# Side-chain replacements in a minibinder against a dienelactone hydrolase domain-containing protein

A lysine near the target's C-terminus offers a binder both a charged tip for salt bridges and a long hydrocarbon stem for packing. The target is a dienelactone hydrolase domain-containing protein from Autobranchia, possibly a single domain of it.

Target sequence: MKKFTTMSGEKVTIKSENPKGDLPCIVFDELLAESDKGLVVIQEWWGMNKQIKEEAHDIGKMGNFVTIVPDLYRGKIATDHEEAGHLMSNLDWPGAVKDIRATILHLKSMGCKKVGSLGL

Starting 67-residue minibinder: MNHLLQFTDVNGGELTYEVVDGKLRFILVDDDDEFVLDLPFPAADYDVDPSEDEERGEAYARIVRRQ

Predicted starting complex, target first:
């Protein structure tokens, strides 16, 4: 019996100090009852695509971590290098730092005692 | 592709790495706690450059893909 919704992770929306508003995230918390370690998995310049979500899930299972992926582009996903470069160059980095901080705090609120971040 | 592994709220801790079954394993020792992170990165494909910033309470590693 699955402990939570699906193996594709749980969609959550968290509050962020980023002026762009609420932050969509995917959480993989299958190991929360067994682990107090969390990892924020940061998207590549493509956005929060299937690949980054699969990587975050696999990393969590391998390392016994609860993982979260913040959707820094808030739904936008690049499909070629020109678009990826455009999205990345338009990213508000101070806002993205606030988003990452929000996900760290979210993992701690779930019970994680030590939280790292991994930029892919 | 370059990756950045980072931990905050580190109190004088040290981030190291080793190779296990051909892949990178990172170890953060912080006070009396040890956090082990097994990553799916083949060690043969990456150079690793760990660092600490004691004033900011950070430990990090740049994971740089070899060409």
């Amino acid at each position: 019996m699955k402990k939570f919704t699906t193996m594709s992770g749980e969609k959550v929306t968290i509050k962020s100090e980023n002026p762009k508003g609420d932050l969509p995230c995917i959480v993989f918390d299958e190991l929360l009852a067994e682990s107090d370690k969390g990892l924020v998995v940061i998207q590549e310049w493509w956005g929060m695509n299937k690949q980054i979500k699969e990587e975050a899930h696999d990393i969590g299972k391998m390392g016994n971590f609860v993982t979260i992926v913040p959707d820094l582009y808030r739904g936008k996903i690049a499909t070629d290098h020109e678009e990826a470069g455009h999205l990345m160059s338009n990213l508000d980095w101070p806002g993205a730092v606030k988003d990452i901080r929000a996900t760290i705090l979210h993992l701690k609120s779930m019970g994680c005692k030590k939280v790292g971040s991994l930029g892919l | 592709m370059n990756h950045l592994l980072q931990f905050t709220d580190v109190n004088g801790g040290e981030l190291t790495y080793e190779v296990v079954d051909g892949k990178l394993r990172f170890i953060l020792v912080d006070d009396d706690d040890e956090f082990v992170l097994d990553l799916p990165f083949p060690a043969a494909d990456y150079d690793v450059d760990p660092s600490e910033d004691e004033e900011r309470g950070e430990a990090y590693a740049r994971i740089v893909r070899r060409q």

This lysine, target Lys114, meets binder Phe7, Leu28, Asp30 and Phe35, while binder Leu4 and Gln6 form backbone hydrogen bonds with target Gly119 and Ser117. All structures and effects described here are computational predictions assessed at the interface, not measurements. Each variant is built on and compared with the reference, the best design so far.

## L39F/F41Y

Binder loop residues Leu39 and Phe41 rest on target Ile59 and Leu120, respectively. Predicted affinity decreases. No reliable pose emerges; the larger side chains may fit this hydrophobic surface less well.

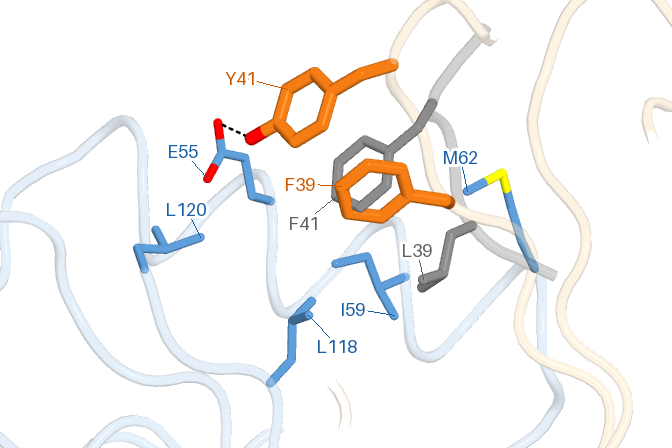
L39F/F41Y near target Ile59, Met62 and Leu120, with old side chains gray, new ones orange and target residues blue. These views use one predicted model apiece and draw its polar contacts as dashes; a bond that most other predictions lack is treated as absent in the text.

## L4I/L37K/F41L

Binder Leu4 pairs with target Gly119, Leu37 in strand 4 contacts target Leu39 and Phe65, and Phe41 meets target Leu120. Predicted affinity decreases sharply, leaving the pose uncertain. Placing a charge against hydrophobic residues is a plausible cause, though not isolated.

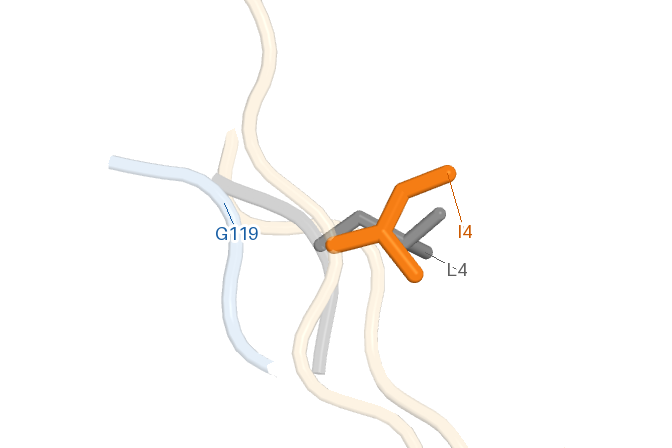
L4I beside target Gly119.

## H3P/L37F

Binder His3, in the N-terminal loop, lies on target Leu120, and binder Leu37 on target Leu39 and Phe65. Predicted affinity increases greatly, and both replacements enter the reference.

Pro3 keeps the Leu120 contact, while Phe37 reaches target Lys37, Phe65 and Lys114. Binder Phe7 gains target Val115 and binder Leu39 gains Phe65, although binder Phe35 loses Lys37. The new ring probably fills the space between Phe65 and the lysine stems better, but proline may also contribute by stiffening the loop.

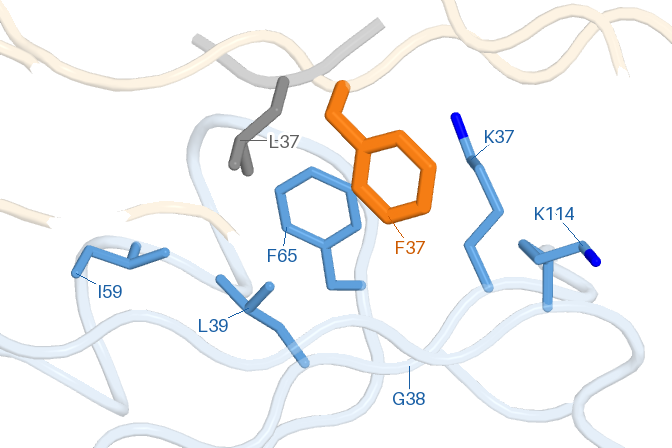
L37F among target Lys37, Leu39, Phe65 and Lys114.

## Q6M/I63M/V64I

Binder Gln6 pairs with target Ser117, whereas Ile63 and Val64 in strand 6 make no persistent contact. The combination is computed to be strongly unfavorable.

The pose shifts: binder Met6 now pairs with target Gly119, displacing Leu4, and binder Thr8 takes Ser117. Met63 meets target Ile42 and Gly119, and Ile64 meets target Trp45, Leu72, Met88 and Trp93. This added packing apparently fails to offset the slipped strand register and binder Phe7's departure from Lys114 and Val115.

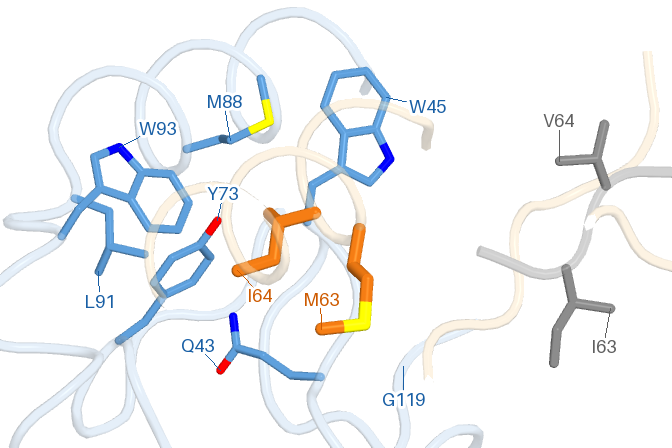
I63M/V64I near target Trp45, Met88, Trp93 and Gly119, with the old binder superposed on the new pose.

## P3F/L5I/V10N

Binder Pro3 rests on target Leu120, Leu5 grazes target Leu39, Ser117 and Leu118, and Val10 has no stable partner. Predicted affinity decreases. Phe3 retains Leu120, Ile5 brushes only Ser117 and Leu118, Asn10 skims Lys114, and binder Phe35 regains target Lys37. These small differences do not explain the loss.

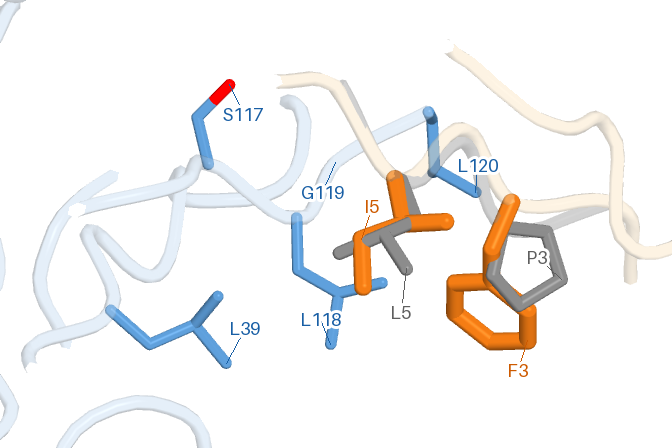
P3F/L5I beside target Leu39, Ser117, Leu118 and Leu120.

## L28D/E52Y

Binder Leu28 in strand 3 lies against target Lys114, while Glu52 in strand 5 has no regular target contact. The pair is computed to be highly unfavorable, with no dependable pose. Although aspartate could pair with lysine, this position may need nonpolar packing against the stem instead.

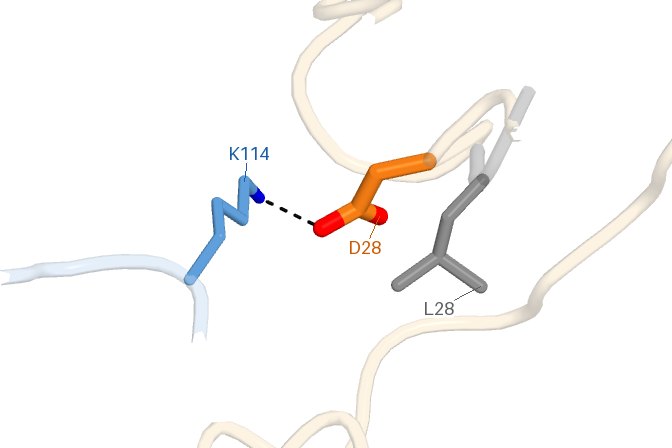
L28D beside target Lys114.

## M1W/F7L/L39V

Binder Met1 grazes target Leu120, Phe7 in strand 1 covers target Lys114 through Gly116, and binder Leu39 meets target Phe65. A large decrease in predicted affinity follows. The binder cannot be placed reliably, perhaps because the smaller residues at 7 and 39 leave gaps.

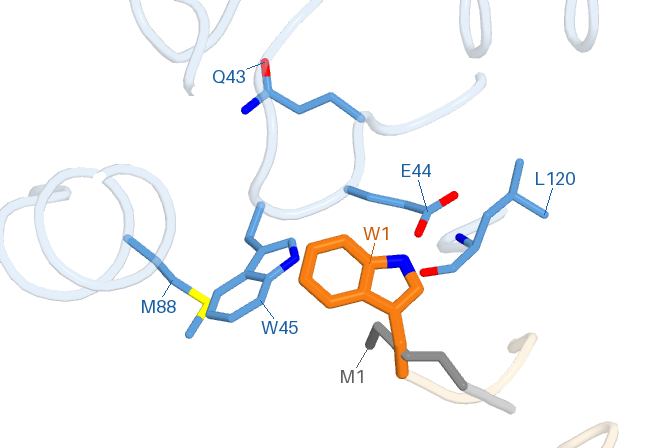
M1W near target Glu44, Trp45 and Leu120, with the variant superposed on the earlier pose.

## P40I/I63T

Binder Pro40 sits against target helix residues Ile59 and Met62; binder Ile63 lacks a lasting contact. Predicted affinity decreases markedly, and the pose is unresolved. Proline may hold its loop in a shape that suits the helix, although I63T could also disturb the binder's fold.

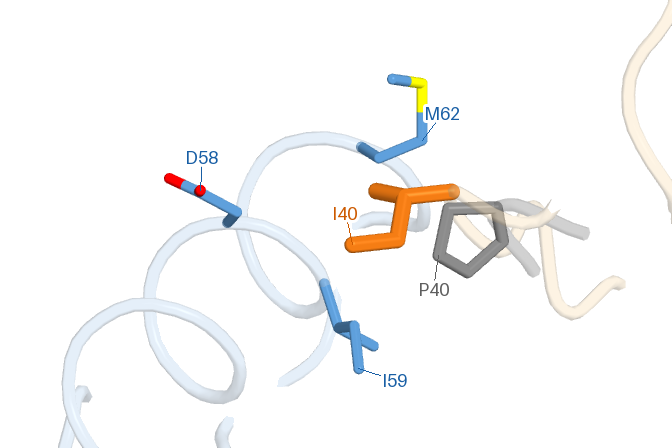
P40I against target Asp58, Ile59 and Met62.

## M1P/I63M

Binder Met1 only brushes target Leu120, and binder Ile63 has no consistent partner. Predicted affinity increases, and this variant becomes the reference. Pro1 makes no sustained contact, while Met63 lightly touches target Leu118. Flexible methionine may extend the hydrophobic rim, but so faint a contact is a weak explanation. I63M also appears in the unfavorable Q6M/I63M/V64I, showing that a group's outcome need not describe each member.

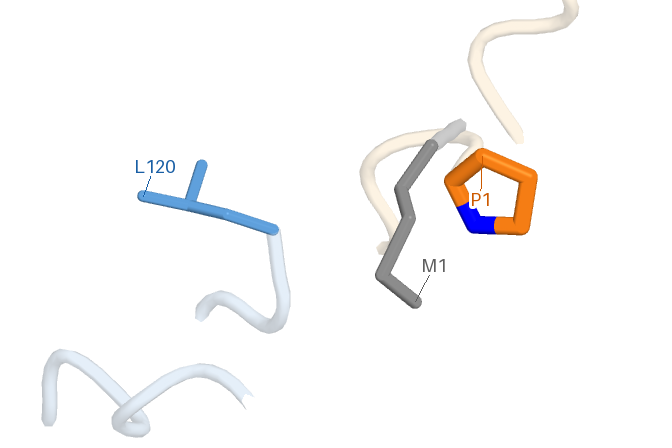
M1P near target Leu120.

## L5S/F7H

Binder Leu5 skims target Leu39, Ser117 and Leu118, while Phe7 covers target Lys114 through Gly116. Predicted affinity decreases steeply, with no trustworthy pose. Both replacements add polarity, probably weakening the hydrophobic packing beside the paired strands.

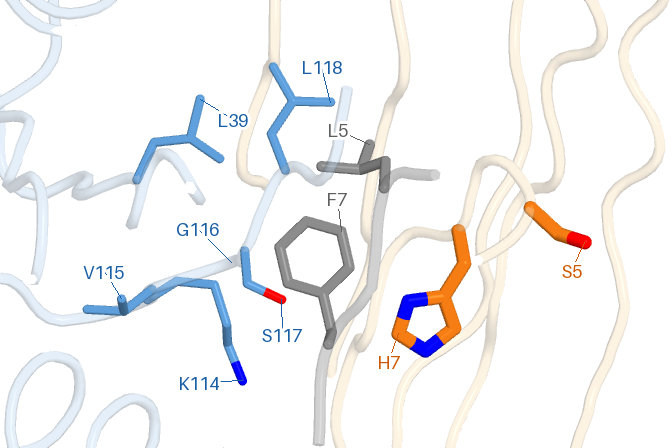
L5S/F7H near target Leu39 and Lys114 through Leu118, with the variant superposed on the earlier pose.

## F7M/F35I

Binder Phe7 and Phe35 both contact target Lys114, and Phe7 also covers Val115 and Gly116. Replacing them is computed to be strongly unfavorable.

Met7 keeps Val115 and Gly116 but loses Lys114, while Ile35 touches target Lys37 and Lys114. Lys114 also loses binder Leu28 and a salt bridge to binder Asp9, and binder Phe37 loses Lys37. One or both rings may therefore organize the cluster around Lys114.

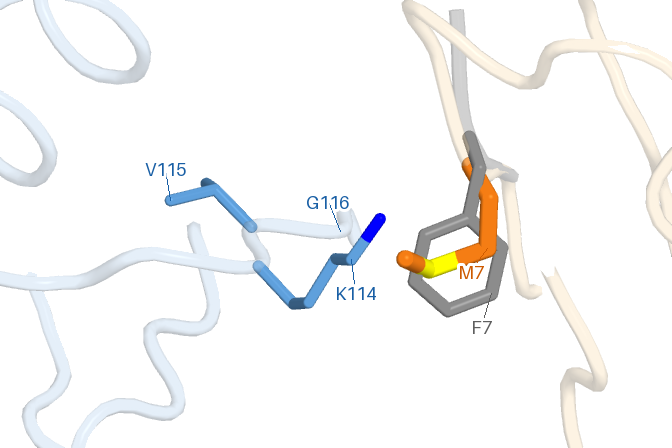
F7M over target Lys114, Val115 and Gly116.

## F35L/F37Q

In binder strand 4, Phe35 contacts target Lys114, and Phe37 contacts target Lys37, Phe65 and Lys114. Predicted affinity decreases greatly, and no clear binding mode remains. Leucine and polar glutamine probably cannot supply the broad nonpolar faces of the rings.

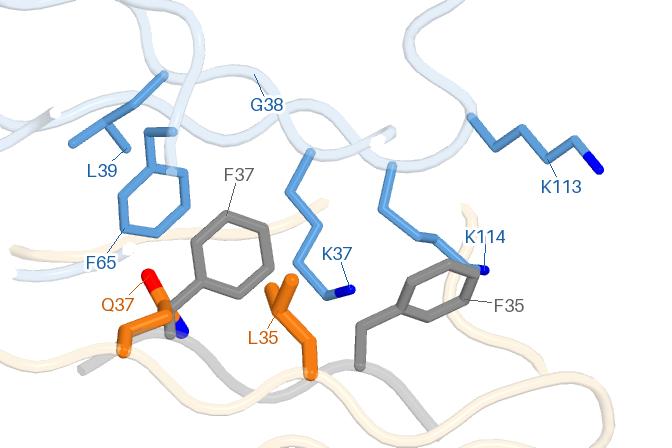
F35L/F37Q among target Lys37, Phe65 and Lys114.

## L28V/F37Y

Binder Leu28 and Phe37 share target Lys114, with Phe37 also reaching target Lys37 and Phe65. The pair is computed to be very unfavorable, and placement is uncertain. Valine may be too short, or the tyrosine hydroxyl may be buried without a partner.

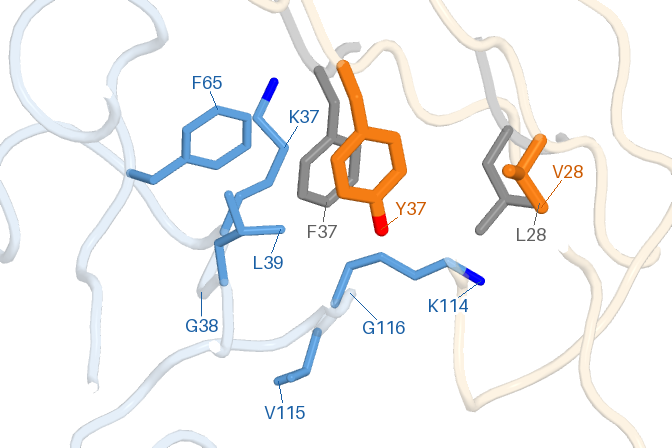
L28V/F37Y near target Leu39, Phe65 and Lys114.

## L5I/F7Y

Binder Leu5 lightly contacts target Leu39, Ser117 and Leu118, and Phe7 lies across target Lys114 through Gly116. Predicted affinity decreases sharply, without a reliable pose. The added hydroxyl may fit poorly, but L5I also occurs in the unfavorable P3F/L5I/V10N and could share the cost.

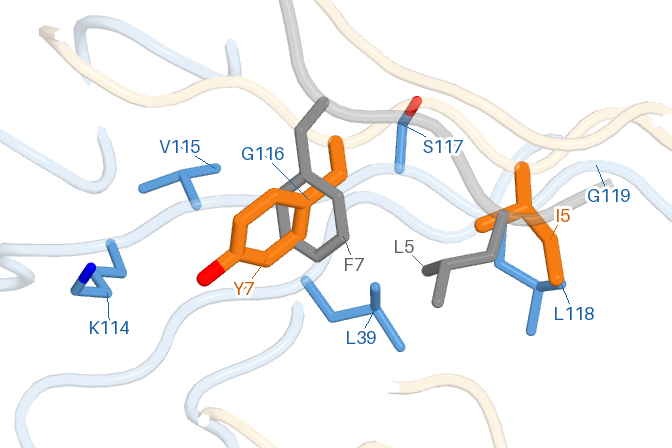
L5I/F7Y along target Lys114 through Gly119.

## L5F/L39I

Binder Leu5 grazes target Leu39, Ser117 and Leu118, while the binder's own Leu39 rests on target Phe65. The result is a large decrease in predicted affinity and an undetermined pose. Both positions stay hydrophobic, suggesting that size or branching matters.

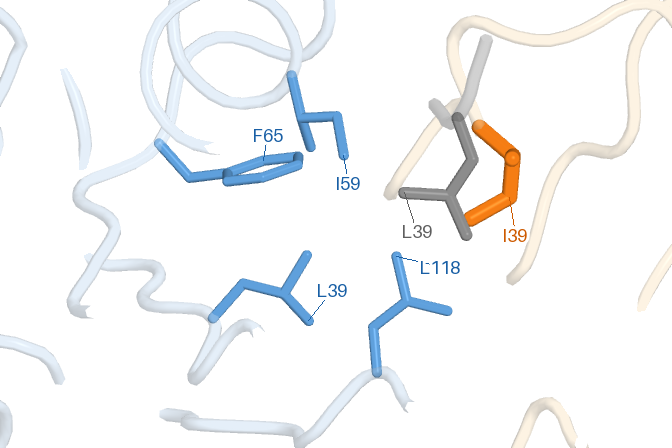
L39I near target Leu39, Ile59, Phe65 and Leu118, with the variant superposed on the earlier pose.

## G12N/G13A/D32G

Binder Gly12, Gly13 and Asp32 occupy loops without persistent target contacts. The combination is computed to be favorable and is carried into the reference. The new residues do not engage the target either, and binder Asp9 loses its salt bridges to target Lys108 and Lys114. Contacts do not explain the gain; altered loop conformations might.

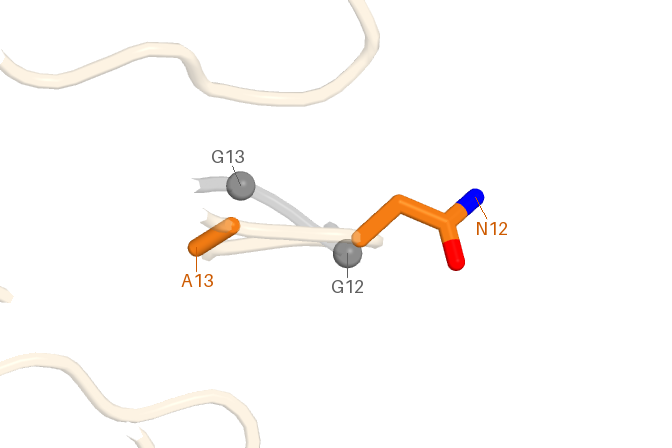
G12N/G13A, with no target residue close enough to draw.

## P3W/D38T

Binder Pro3 brushes target Leu118 through Leu120, and Asp38 in strand 4 skims target Gly63 and Phe65. Predicted affinity decreases substantially. Trp3 presses on target Glu55, Leu118 and Gly119, and Thr38 keeps the same light contacts, but binder Phe41 loses target Leu120. The bulky indole may gain its contacts at the expense of existing packing.

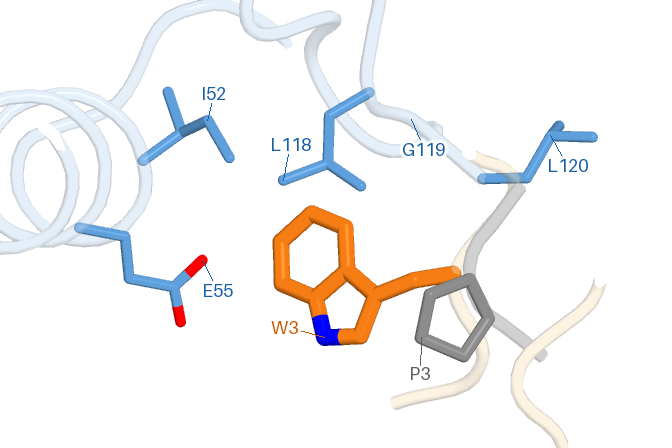
P3W near target Glu55, Leu118, Gly119 and Leu120.

## M1P/H3P/G12N/G13A/D32G/L37F/I63M

The best design overall combines these replacements, and its predicted affinity is far higher than that of the start, with a confidently modelled interface.

Final sequence: PNPLLQFTDVNNAELTYEVVDGKLRFILVDDGDEFVFDLPFPAADYDVDPSEDEERGEAYARMVRRQ

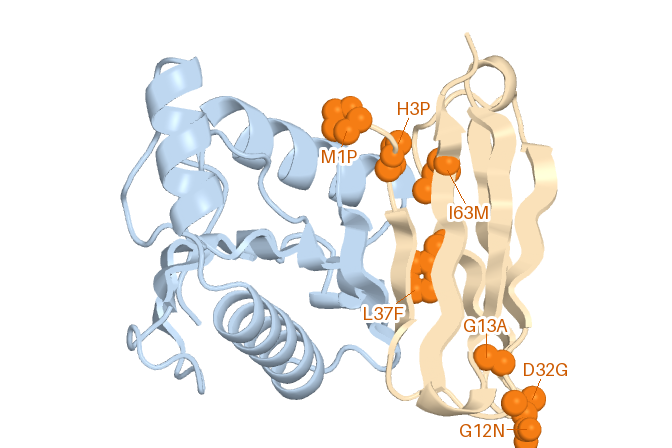
The final complex, with the target pale blue, the binder pale orange and side chains that differ from the start as orange spheres.

The predictions favor a binder that pairs the backbone of positions 4 and 6 with target Gly119 and Ser117, and surrounds target Lys114 with Phe7, Leu28, Phe35 and Phe37, plus a salt bridge from Asp30. Phenylalanine appears best suited to position 37, where it also reaches target Lys37, Leu39 and Phe65, next to a backbone hydrogen bond from binder Val36 to Lys37. In the following binder loop, they favor leucine at 39 against target Phe65, proline at 40 against Ile59 and Met62, and phenylalanine at 41 against Leu118 and Leu120.

They disfavor polar or charged residues at the nonpolar positions, tyrosine or smaller side chains in place of the interface phenylalanines, β-branched replacements for the interface leucines, large aromatics at position 3, and a shifted strand register. Because every variant combines replacements, these preferences for single positions remain inferences.